Substitutions in a minibinder against Josephin-2

The target is Josephin-2: MSGSSGRSEATGLYHERQRLELCAVHALNNVLQERLFTQEAADEICKRLAPDARWNPHRSFLGTGNYDVNVIMAALQSVGLVAIWWDKRRPLEQLSLAGVLGFIVNVPSNVSLGFLSLPVRRRHWVAVRQLDGTYYNLDSKLKAPIPIGGETELRLFLQEVLSQGPCELLLVVPHEAEEARSWLSTVK

The starting minibinder is: ESETLREFRELHERSVKDPKYFEKQFGPDTSVETAKSSIIRQAREYLKTAPEEEFDAVDKFYRDILRQ

The structures and binding effects described here all come from computation, not from measurement.

If p.Tyr62Ala were adopted in the binder, would it be worth keeping? Yes, predicted binding improves greatly. In helix 4, Tyr62 hydrogen-bonds to the target's Asn70 and rests against its Met73 and Trp85, whereas alanine makes no lasting contact. Binder Arg44 trades target Asp68, Val69 and Asn70 for Met73, while binder Leu66 and Arg67 reach target Gln77. Perhaps the bulky ring keeps the helices from settling. This variant becomes the working design.

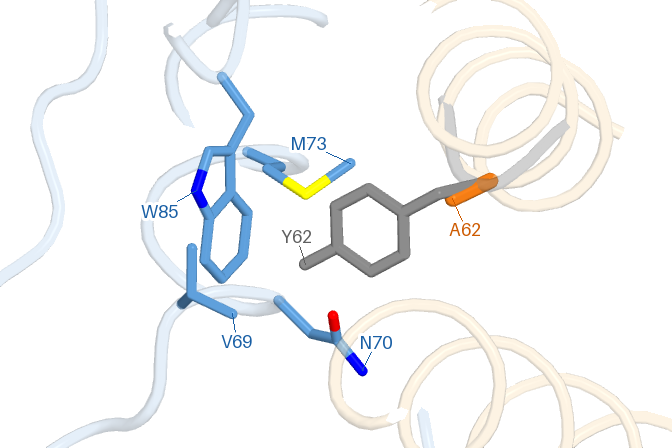
The p.Tyr62Ala site, with the old side chain gray, the new one orange, and target Val69, Asn70, Met73 and Trp85 blue. Throughout, dashed lines are the polar contacts of just the one model drawn; the description keeps to bonds found in a majority of the models.

Is binding better after p.Arg41Val with p.Asp59Tyr? No, it is predicted to be far worse, with no reliable binding position. Binder Arg41 only grazes the target, but Asp59 lies against target Trp85 and hydrogen-bonds to its backbone. Tyrosine may be too large there, though either substitution could be responsible.

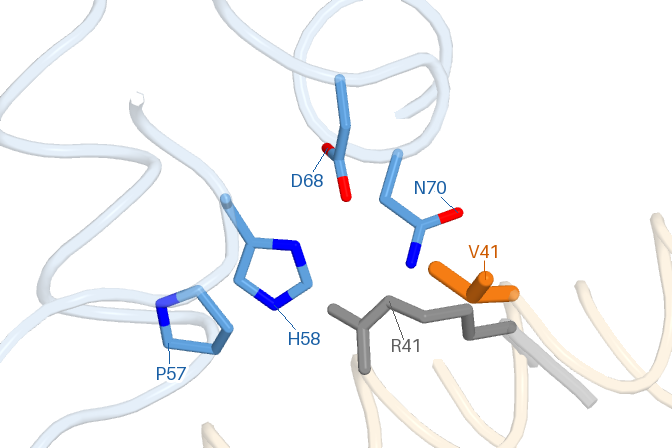
The p.Arg41Val substitution, overlaid on the earlier pose, near target Pro57, His58, Asp68 and Asn70.

Does binding survive p.Ser37His with p.Arg44Ile intact? Yes, the prediction is about the same. In helix 3, histidine preserves serine's hydrogen bond to the backbone of target Leu49 and also leans on that residue. Isoleucine keeps arginine's contacts with target Met73 and Trp85 and adds Val69, all suitably hydrophobic partners. With no clear gain, the pair is set aside.

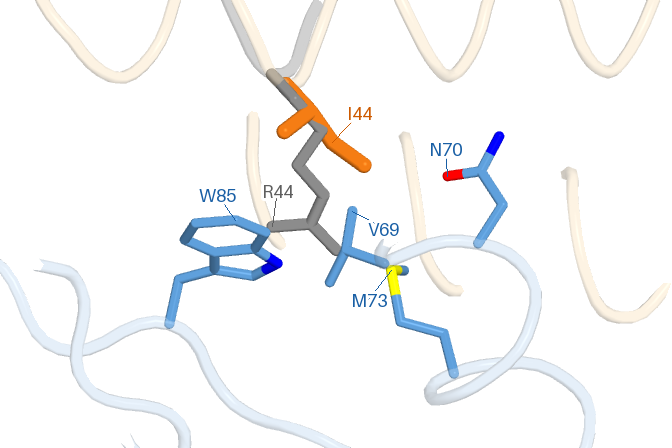
The p.Arg44Ile substitution beside target Val69, Asn70, Met73 and Trp85.

Would p.Ser37Arg be worth adopting? No, modelled binding declines. Arginine touches target Leu49 but loses serine's hydrogen bond to its backbone. That bond may matter, since new contacts from binder Arg44 to target Val69 and Asn70 do not compensate.

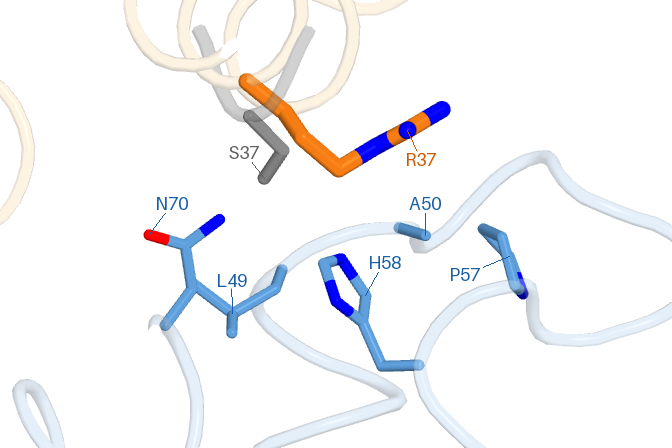
The p.Ser37Arg substitution among target Leu49, Ala50, Pro57, His58 and Asn70.

Is binding better after p.Asp59Ala, or not? Not better; it is predicted to be essentially unchanged. Alanine gives up the hydrogen bond to target Trp85 but still touches it, as binder Ala62 now does too. Binder Arg44 leaves target Met73 for Val69 and a salt bridge with Glu168. The lost bond seems dispensable, or offset by these shifts. The working design keeps Asp59.

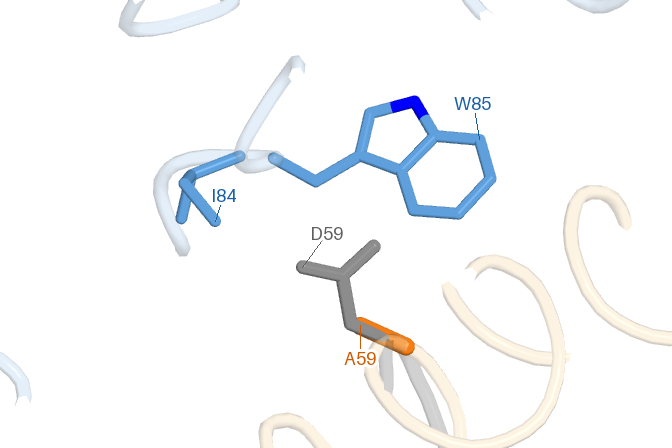
The p.Asp59Ala substitution beside target Ile84 and Trp85.

Does binding come through p.Phe55Gln with p.Ala62Leu intact? No, it weakens sharply in the model, and no convincing complex forms. Binder Phe55 covers target Trp85, Trp86 and Asp87, a job that polar glutamine may do poorly. Leucine also returns bulk to binder position 62, and the two effects cannot be separated.

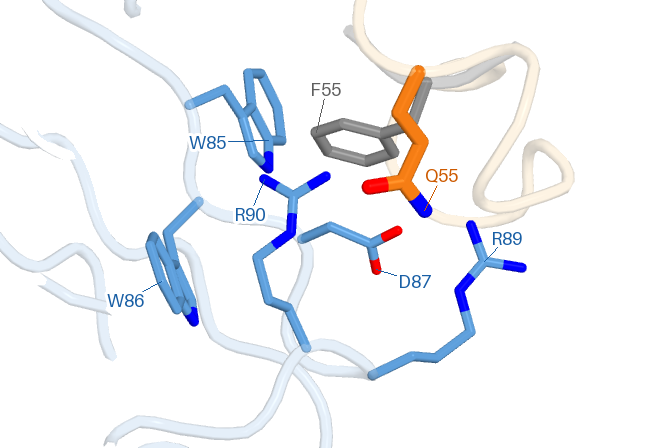
The p.Phe55Gln substitution, overlaid on the earlier pose, near target Trp85, Trp86 and Asp87.

Would p.Phe55Met with p.Arg63Glu be worth keeping? No, predicted binding falls steeply, and the binder's placement becomes uncertain. Binder Arg63 lies along target Met73 and Ile84, has a backbone hydrogen bond with Gln77 and forms a salt bridge with Glu178. Glutamate would probably repel that acid, while methionine lacks the flat ring that binder Phe55 offers target Trp85. Either could hurt.

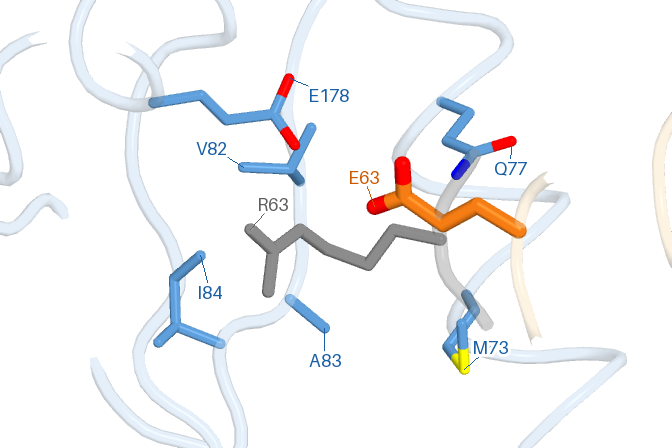
The p.Arg63Glu substitution, overlaid on the earlier pose, near target Met73, Gln77, Ile84 and Glu178.

Is binding better after p.Arg63Val with p.Arg67His? No, it is computed to be much worse, with no dependable fit. Both helix 4 arginines form salt bridges with target Glu178. Valine is uncharged and histidine is shorter and mostly neutral, so together they plausibly leave that acid without a partner.

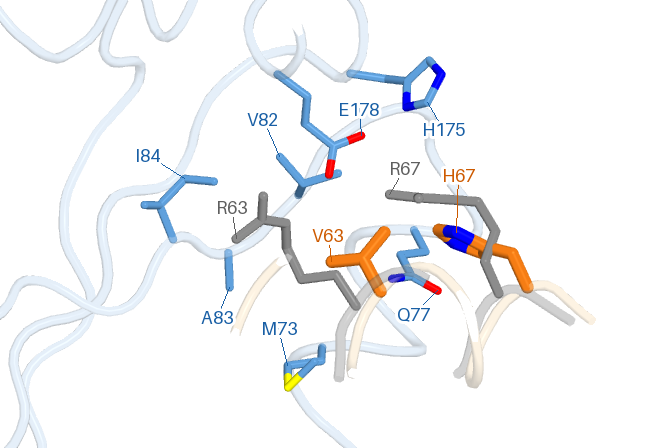
The p.Arg63Val and p.Arg67His substitutions, overlaid on the earlier pose, near target Met73, Gln77, His175 and Glu178.

Does binding survive p.Arg41Tyr? Yes, it is predicted to stay roughly intact. Arginine in helix 3 brushes target Pro57, His58, Asp68 and Asn70, while tyrosine settles against target Thr64. The new contact brings no clear benefit, so the working design retains Arg41.

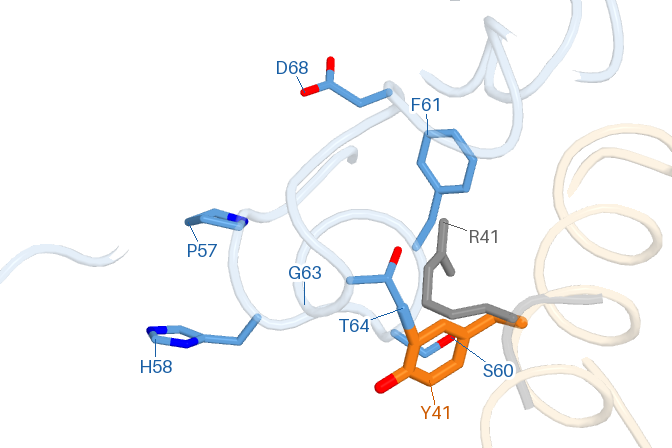
The p.Arg41Tyr substitution near target Pro57, His58, Thr64 and Asp68.

If p.Glu52Ala and p.Asp56Ala were adopted, would they be worth keeping? No, expected binding drops heavily, and the model finds no trustworthy arrangement. Early in helix 4, Glu52 rests against target Arg89, and Asp56 forms salt bridges with target Arg90 and Arg181. Two alanines remove both reach and negative charge, probably leaving this basic patch unengaged.

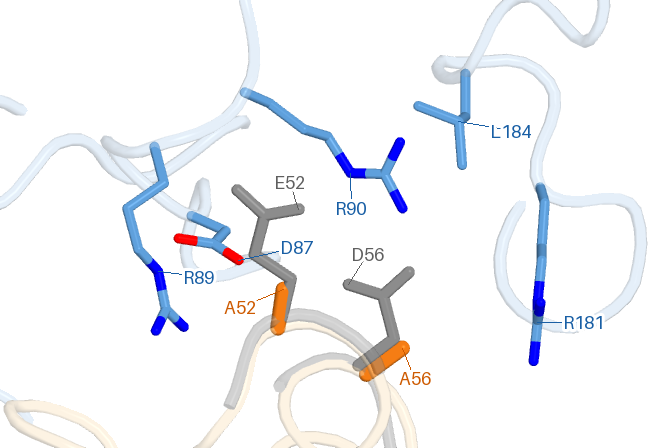
The p.Glu52Ala and p.Asp56Ala substitutions near target Arg89, Arg90, Arg181 and Leu184.

Is binding better after p.Arg44Lys with p.Arg67Glu, or not? It is far worse in the prediction, with no clear docking position. Lysine keeps the charge at binder position 44 but may fit target Met73 and Trp85 differently. Glutamate replaces a salt bridge to target Glu178 with a like charge. Repulsion is a reasonable suspect, but it is not tested alone.

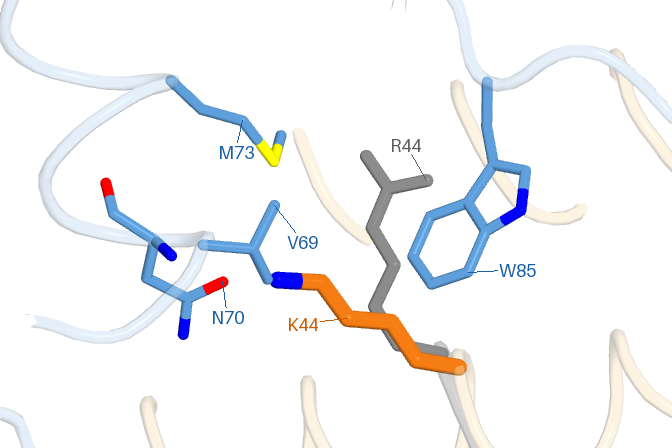
The p.Arg44Lys substitution, overlaid on the earlier pose, near target Val69, Asn70, Met73 and Trp85.

Does binding survive p.Arg44Ile with p.Asp56Met intact? Yes, and it is predicted to improve. Binder Ile44 again adds target Val69 to Met73 and Trp85. Methionine exchanges aspartate's salt bridges for close contact with target Arg181, Trp183 and Leu184, while binder Arg67 slips off target Gln77. Better hydrophobic burial may explain the gain. The earlier neutral pair containing isoleucine hints at a role for methionine, but neither substitution is isolated. Both enter the working design.

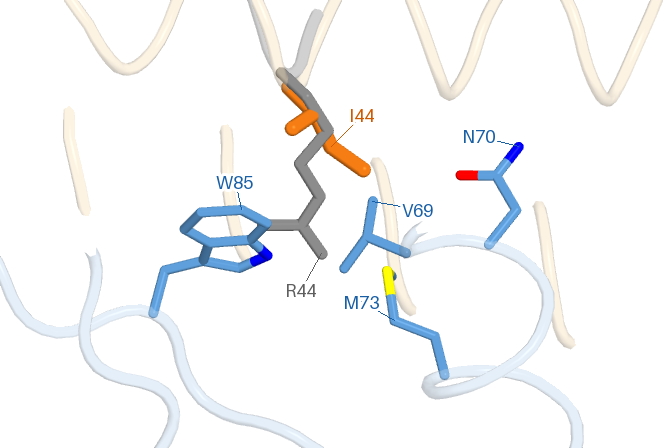
The p.Arg44Ile substitution with target Val69, Asn70, Met73 and Trp85.

Would p.Glu52Tyr with p.Ala62Tyr be worth adopting? No, modelled binding declines severely, leaving no credible bound structure. The first removes an acid next to target Arg89. The second restores the ring whose removal helped, where alanine only skims target Met73. Renewed crowding is plausible, although both may contribute.

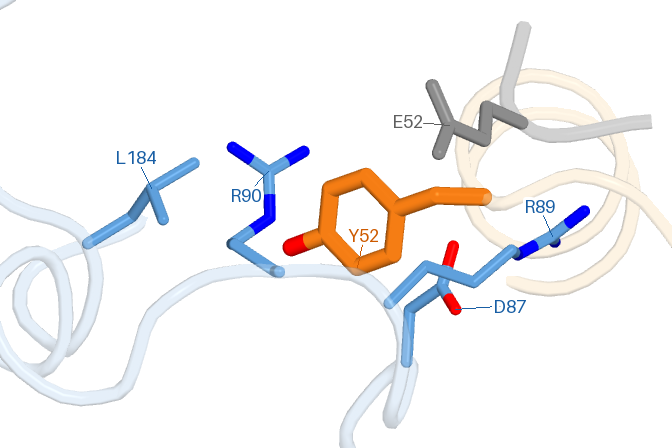
The p.Glu52Tyr substitution, overlaid on the earlier pose, near target Asp87, Arg89, Arg90 and Leu184.

Is binding better after p.Phe22Arg with p.Thr30Arg? Better, yes, according to the prediction. Binder position 22, in helix 2, has no stable target contact before or after, and loop position 30 only grazes target Asp52 either way. Elsewhere, binder Ile40 now meets target Asn70. Positive charge near that aspartate might help, but the contacts do not really explain the gain. The working design takes both.

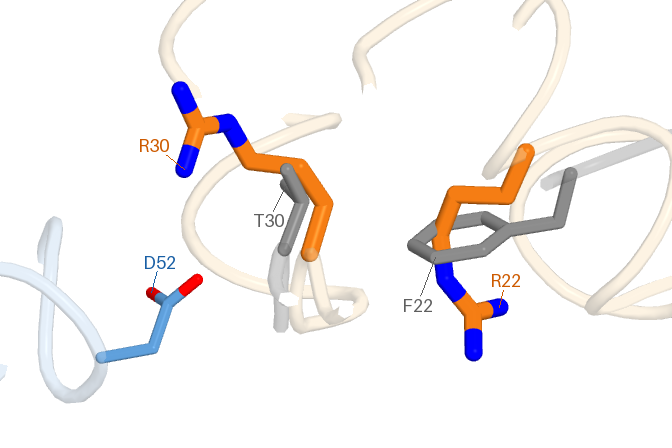
The p.Phe22Arg and p.Thr30Arg substitutions, shown with target Asp52.

Does binding survive p.Arg41Tyr with p.Lys48Asn intact? No, predicted binding weakens greatly, and the binder cannot be placed with confidence. Both helix 3 residues have only glancing contacts: Arg41 with target His58, Asp68 and Asn70, and Lys48 with target Glu168. Tyrosine alone was tolerated in an earlier working design. Losing two positive charges near target acids may matter, but such faint contacts leave the cause open.

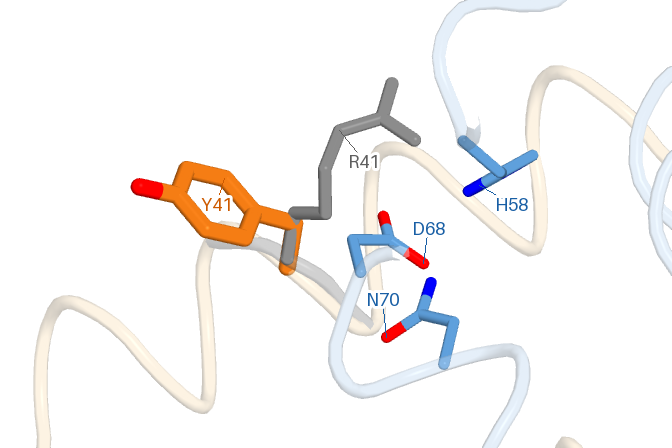
The p.Arg41Tyr substitution, overlaid on the earlier pose, near target His58, Asp68 and Asn70.

The best design overall carries p.Phe22Arg, p.Thr30Arg, p.Arg44Ile, p.Asp56Met and p.Tyr62Ala. It ranks far above the start in predicted binding, and its interface is modelled with confidence.

Its sequence is: ESETLREFRELHERSVKDPKYREKQFGPDRSVETAKSSIIRQAIEYLKTAPEEEFMAVDKFARDILRQ

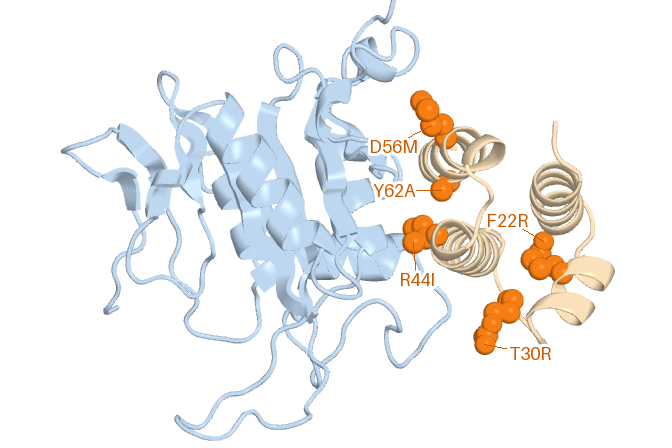
The whole final complex, with the target pale blue, the binder pale orange and side chains that differ from the start as orange spheres.

Against Josephin-2, the predictions favor a hydrophobic centre, with binder Ile44, Leu47 and Phe55 around target Trp85, and binder Ile44 and Leu66 against target Met73. Beside them, binder position 62 does best small, the clearest gain from a single substitution. Binder position 59 accepts aspartate or alanine.

Around that centre, they favor binder Arg63 and Arg67 facing target Glu178, binder Glu52 beside target Arg89, and a side chain at binder position 37 that can hydrogen-bond to the backbone of target Leu49. A long, nonpolar methionine suits binder position 56 in company with Ile44, and arginines at 22 and 30 help as a pair for unclear reasons. The predictions argue against bulk at binder position 62 and arginine at 37. On the less direct evidence of paired substitutions, they also discourage losing the ring at 55, shortening both 52 and 56 to alanine, replacing the basic residues at 41 and 48 together, or pointing acids from 63 or 67 at target Glu178.